Substitutions in a minibinder against Legionella chorismate mutase

The target was chorismate mutase from Legionella: MSTIEQLRKQIQETDCAIIRSLALRQDLSKKIAHLKQQEGKSIIDINQEKKNFELYEFLAKSYSLDPNFIARLFRLIIMNSRTLQQYTICESHYSELDG

The starting minibinder was: ESITELRDNLAGFLSGKIEEFNRKARSARLRRLISQLNVIAVQASYTHDIFMIGGFITEEQAKRLVRKLKREGERVVRLAERQVRRDAQ

A model of the two together, with the target as the first chain:
């Protein structure tokens, strides 16, 4: 196996780990949405969002990654999570939605 | 006013109202109005995120959309306030 092929294999393994982590994050986001609904809280929490993006900036710098790239990446991840949170809430209220 | 300030202010306002109305939710109609407020807050956040990612919409386009969402949110809040009074009878 060539050195290029070895590096491509390592990239593929890293990509698998990224996707696995995104799946876990999505599952956690759904659980948070259910708890927020039970507590009568809104889906959107600006203070928590600001804390999260401060963390992402810190981590990006710590790993020598472009903080602007990481912020844009998490904007996409969070947009997807909010869509799924809305669907999850709707699915958990089948009988209430029929009323 | 930046798009971020506009979105943050709207989301904060809607979040406060959502939590207030959830404490008072006695009827299916009030719960439906609360759900509409959550949708509006999410739509405002989508608009902000699309602008912040870049290349899709201008700041002025994002502001116009969020201002429209703000007007819709204020209307739904007034309906929810009326429903709270009806439920309290």
């Amino acid at each position: 196996m060539s050195t290029i092929e070895q590096l491509r294999k390592q990239i593929q393994e890293t990509d698998c780990a990224i996707i696995r982590s995104l799946a876990l994050r999505q599952d956690l986001s759904k659980k948070i949405a259910h708890l927020k609904q039970q507590e009568g809280k809104s889906i959107i929490d600006i203070n928590q969002e600001k804390k999260n993006f401060e963390l992402y900036e810190f981590l990006a710098k710590s790993y020598s990654l472009d903080p602007n790239f990481i912020a844009r990446l998490f904007r996409l991840i969070i947009m997807n999570s909010r869509t799924l949170q809305q669907y999850t809430i709707c699915e958990s209220h089948y009988s209430e939605l029929d009323g | 006013e930046s798009i971020t300030e506009l979105r943050d202010n709207l989301a904060g306002f809607l979040s406060g109202k959502i939590e207030e109305f959830n404490r008072k939710a006695r009827s299916a109609r009030l719960r439906r109005l609360i759900s509409q407020l959550n949708v509006i807050a999410v739509q405002a956040s989508y608009t902000h995120d699309i602008f912040m990612i870049g290349g899709f919409i201008t700041e002025e386009q994002a502001k116009r959309l969020v201002r429209k969402l703000k007007r819709e949110g204020e209307r739904v809040v007034r309906l929810a306030e009326r429903q709270v009074r009806r439920d309290a009878q």

Every structure and binding outcome here was predicted by computation rather than measured.

1. The first mutant put R7Q, L30A and N38Q into the starting binder, our initial parent. R7 had touched target I46 and formed a salt bridge with target E49, N38 had hydrogen-bonded to the backbone of target I43, and L30 had no steady partner. Predicted affinity went sharply down. No reliable binding pose emerged, so the missing salt bridge was only a possible cause.

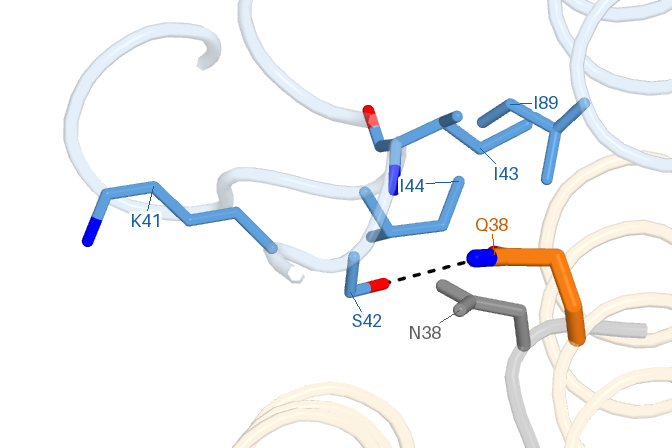
N38Q near target K41, S42, I43, I44 and I89, with the old side chain gray, the new one orange and target residues blue. Throughout, dashed lines are the polar contacts of just the one model drawn; only those that persist from model to model count as bonds in the text.

2. Next came E19P and D49A. Binder E19 had grazed the target's G40–S42 loop, while D49 had formed salt bridges with target R75 and R82. Grafting these onto the parent greatly loosened its predicted grip, leaving its placement uncertain. Proline may have disrupted the binder's first helix, and alanine could not pair with the arginines.

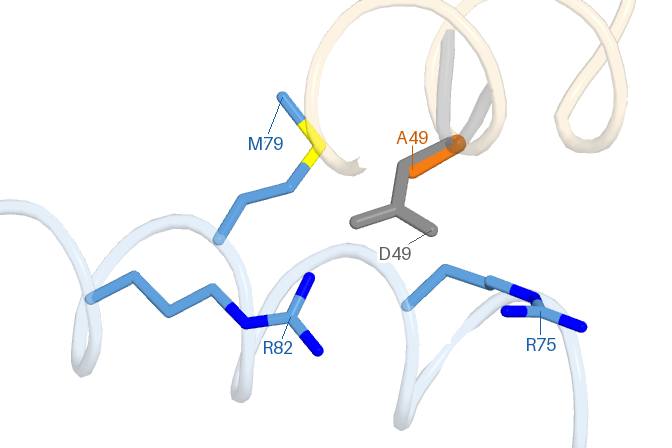
D49A, laid onto the parent's pose, beside target R75, M79 and R82.

3. R7K, D8K and E19R all fell in the first helix, where R7 and D8 had paired with target E49 and K50, and E19 had skimmed the target loop. They made predicted binding much weaker. No convincing complex formed, perhaps partly because binder K8 would have faced a like charge in target K50.

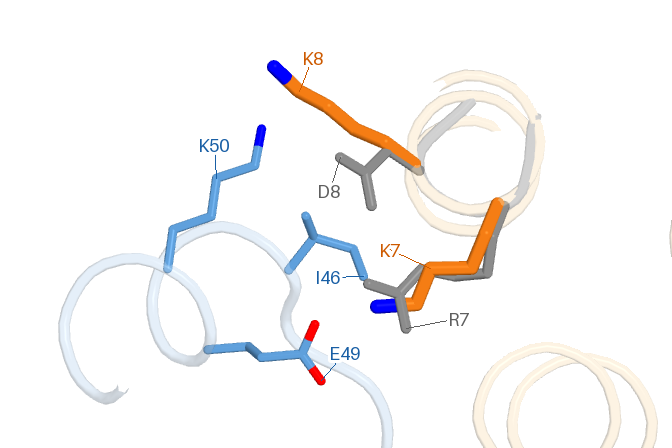
R7K and D8K, overlaid on the parent's pose, with target I46, E49 and K50.

4. This mutant combined R7W, E19R and S45E, replacing the partner of target E49, the glutamate beside the loop, and a serine that had brushed target I44 and R82. Computed affinity fell steeply. With no dependable pose, crowding and a lost charge pair remained conjectures.

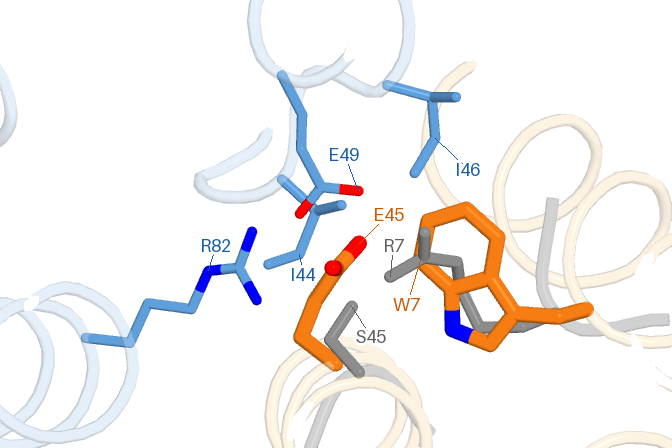
S45E and R7W, laid onto the parent's pose, with target I44, I46, E49 and R82.

5. N22T and N38L replaced asparagines that had hydrogen-bonded to the backbone of target G40 and I43, respectively. Adding them greatly loosened the parent's modelled hold, and the pose became uncertain. Leucine's side chain could not hydrogen-bond, and threonine may have been too short to reach.

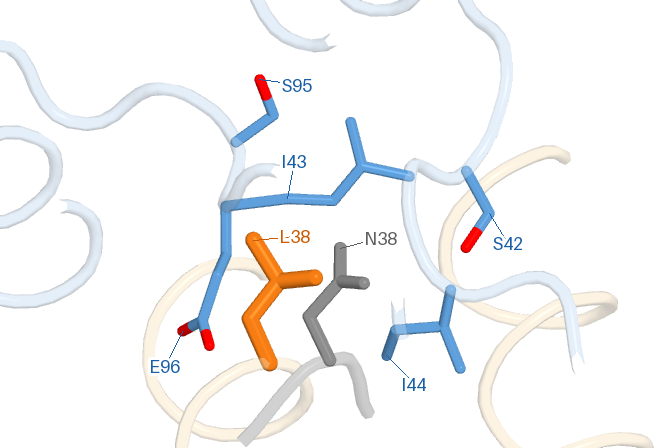
N38L with target S42, I43, I44, S95 and E96.

6. N38Y, D49P and M52G changed the binder's second helix, where N38 had held target I43, D49 had paired with the target arginines, and M52 had rested against target R75. They made expected binding far weaker. No clear pose remained, plausibly because proline and glycine both tend to destabilize helices.

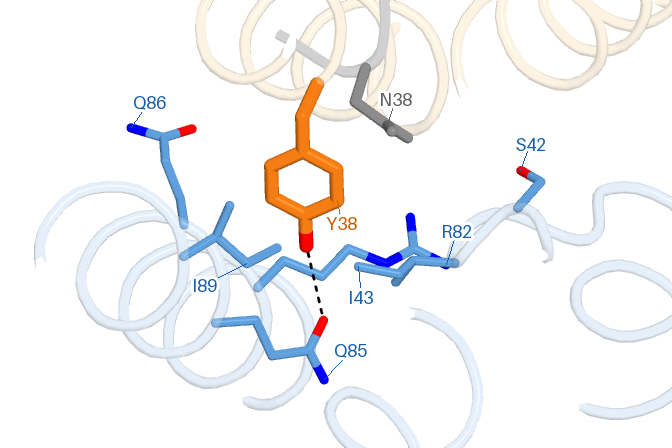
N38Y among target S42, I43, R82, Q85, Q86 and I89.

7. V42F and Y46S replaced a valine nestled against target I43, I44 and Q86, and a tyrosine lying on target M79. Predicted affinity went down. The complex was poorly defined, though phenylalanine may have been too bulky for the valine's place.

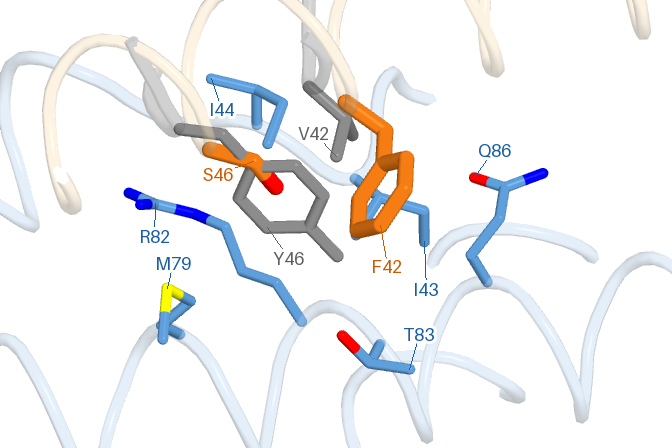
V42F and Y46S with target I43, I44, M79, R82, T83 and Q86.

8. S45D, Y46Q and I53Y followed. S45 had made only glancing contact, Y46 had met target M79, and I53 had leaned on target R75 and L76. Grafting them in greatly weakened the predicted grip. No trustworthy pose was available to explain why.

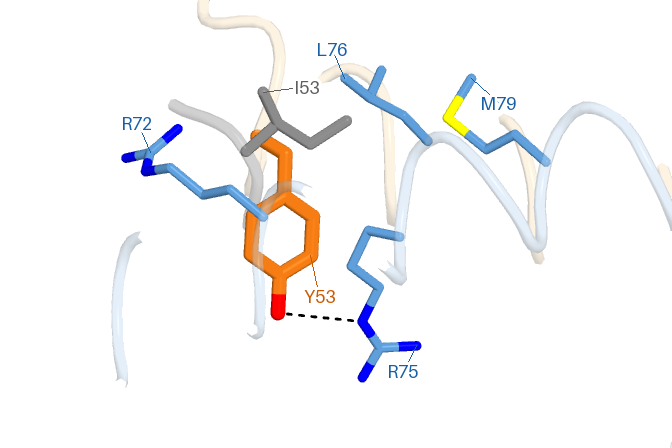
I53Y beside target R72, R75, L76 and M79.

9. H48D and I53M replaced a histidine that had scarcely reached target R75 and the isoleucine against target R75 and L76. They made computed binding much weaker. The binder found no settled position, and the contacts offered no explanation.

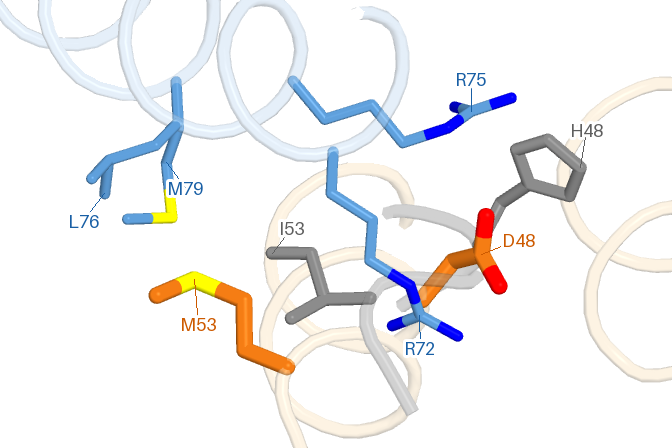
I53M and H48D with target R72, R75, L76 and M79.

10. R7N, N38L and H48E altered the partners of target E49 and I43, along with the histidine near target R75. Expected affinity dropped sharply. The pose was unreliable, possibly because a salt bridge and a bond to the target backbone were removed together.

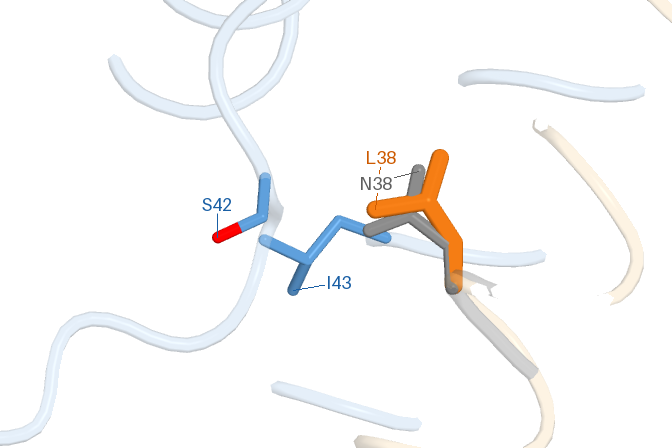
N38L, overlaid on the parent's pose, beside target S42 and I43.

11. A11L, N22Q and Y46F changed residues that had touched target I46, G40 and M79, respectively. Placed on the parent, they greatly loosened its modelled grip. No credible pose emerged; the longer side chains at binder positions 11 and 22 may have fitted poorly.

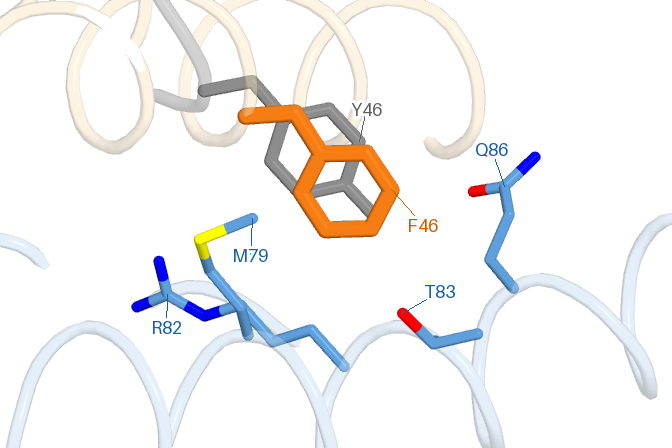
Y46F near target M79, R82, T83 and Q86.

12. A11V, N38Q and Q43R came next. A11 had touched target I46, N38 had held target I43, and binder Q43 had lacked a steady partner. They made predicted binding stronger, and this mutant became the parent. V11 touched both target I44 and I46. Q38 hydrogen-bonded to the backbone of target K41 and I43 and reached target S42 and I89, while R43 only grazed target Q86. Elsewhere, binder R31 paired with target E96. Slightly larger side chains probably fitted the loop better, but none was tested alone, and N38Q had also appeared in the much weaker prediction for mutant 1.

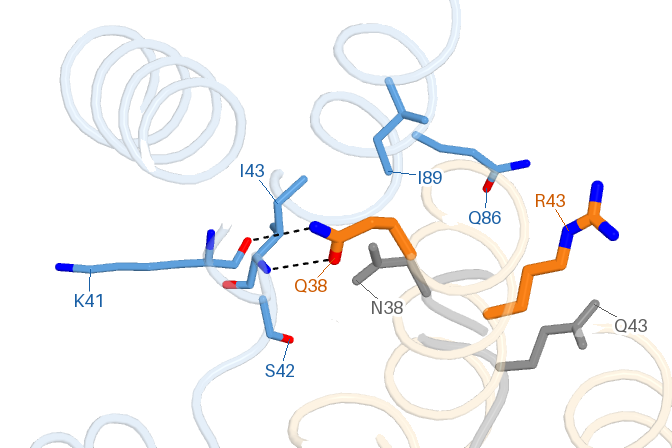
N38Q and Q43R with target K41, S42, I43, Q86 and I89.

13. I3L, R7K and Q38N changed a residue without steady contact, the arginine on target I46 and E49, and the glutamine holding the loop. Predicted affinity went down, and the parent stayed. K7 kept the salt bridge but lost target I46, and N38 lacked the bond to target K41. Shorter reach at either position could have been responsible.

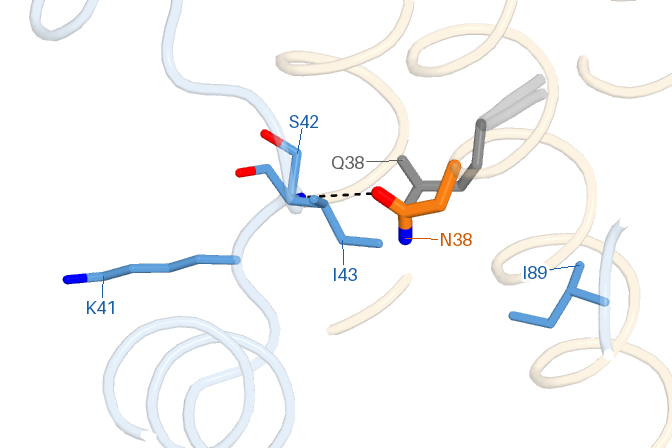
Q38N beside target K41, S42, I43 and I89.

14. D8E and Y46N replaced the aspartate paired with target K50 and the tyrosine on target M79. Grafting them onto the parent greatly improved its predicted grip, and both were carried forward. E8 kept the salt bridge and also lay against target I46. N46 still touched target M79 and added a hydrogen bond to target R82. Binder S35 and Q38 also gained contact with target C90. Each substitution preserved one interaction and added another, so either or both may have helped.

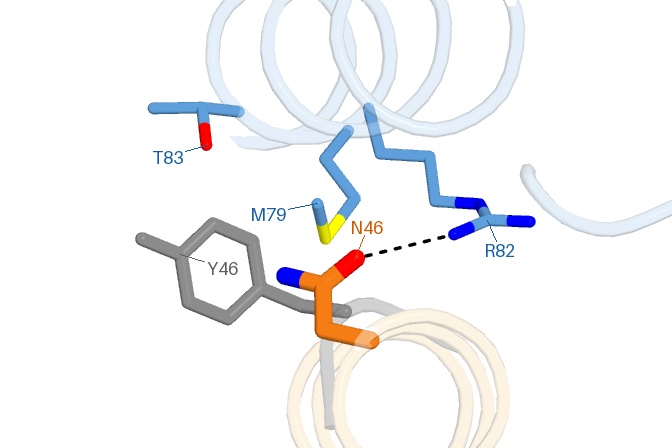
Y46N with target M79, R82 and T83.

15. R7K, E19R and R31A were made in this new parent, where R7 had engaged target I46 and E49, E19 had rested on target K41, and R31 no longer had a steady partner. They made modelled binding weaker. K7 held no lasting contact, R19 merely brushed target G40 and K41, and A31 grazed target H93. Binder S15 also lost its bond to the backbone of target I44, suggesting that the first helix sat less securely.

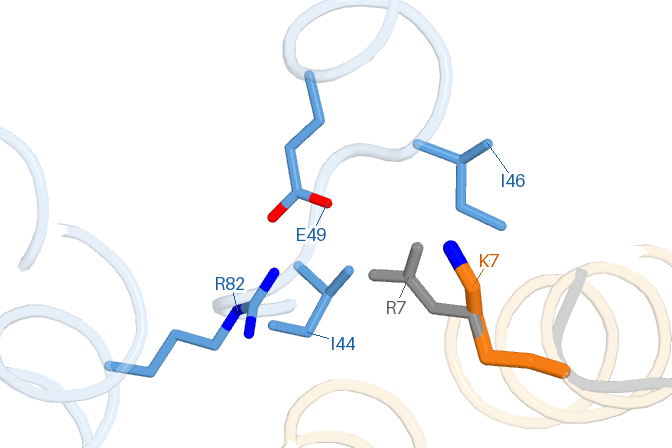
R7K near target I44, I46, E49 and R82.

16. S15Q and S35M enlarged two serines. S15 had hydrogen-bonded to target S42 and the backbone of target I44, and S35 had touched target C90. Computed affinity fell. Q15 bonded to the backbone of target I46 instead, and M35 spread across target I89, C90 and H93. The extra packing apparently did not make up for the original bonds to the loop.

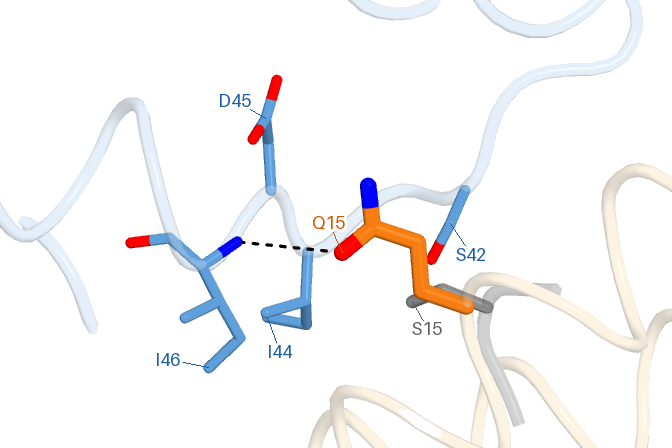
S15Q with target S42, I44, D45 and I46.

17. R7N and D49W replaced the arginine paired with target E49 and the aspartate paired with target R75 and R82. Grafting them in greatly loosened the predicted grip. N7 had no steady partner, while W49 lay against target E49, F53, R75, I78, M79 and R82. That broad contact probably could not replace the lost salt bridges.

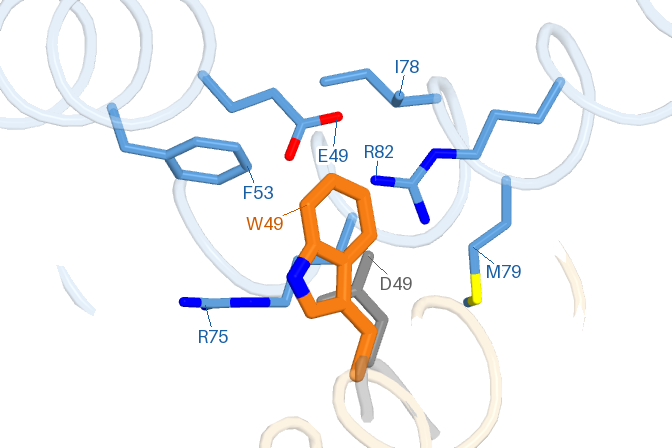
D49W among target E49, F53, R75, I78, M79 and R82.

The best design overall was mutant 14, carrying D8E, A11V, N38Q, Q43R and Y46N. It had a confidently modelled interface and was predicted to bind far better than the start.

Its sequence was: ESITELRENLVGFLSGKIEEFNRKARSARLRRLISQLQVIAVRASNTHDIFMIGGFITEEQAKRLVRKLKREGERVVRLAERQVRRDAQ

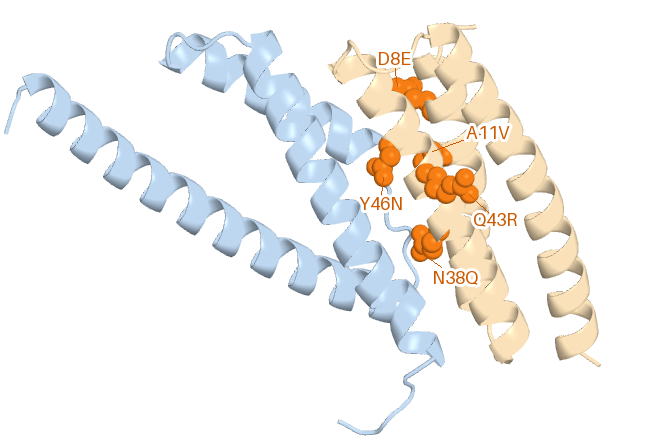
The final complex, with the target pale blue, the binder pale orange and the substituted side chains as orange spheres.

The predictions favored a binder that held the target's G40–I44 loop through polar side chains of suitable length: serine at binder position 15, asparagine at 22 and glutamine at 38. Beside them, compact valines at 11 and 42 covered target I43, I44 and I46.

Along the target helices, they favored complementary charges: arginine at 7 for target E49, glutamate at 8 for target K50, and aspartate at 49 for target R75 and R82. Asparagine at 46 added a hydrogen bond to target R82, while the binder's hydrophobic I50, M52 and I53 covered target R75, L76 and M79.

They disfavored mutants that replaced binder R7, even with lysine, removed the acid at 8 or 49, put proline or glycine into the helices, or placed bulky side chains against the loop. Because substitutions always came in groups, each of these preferences remained an inference.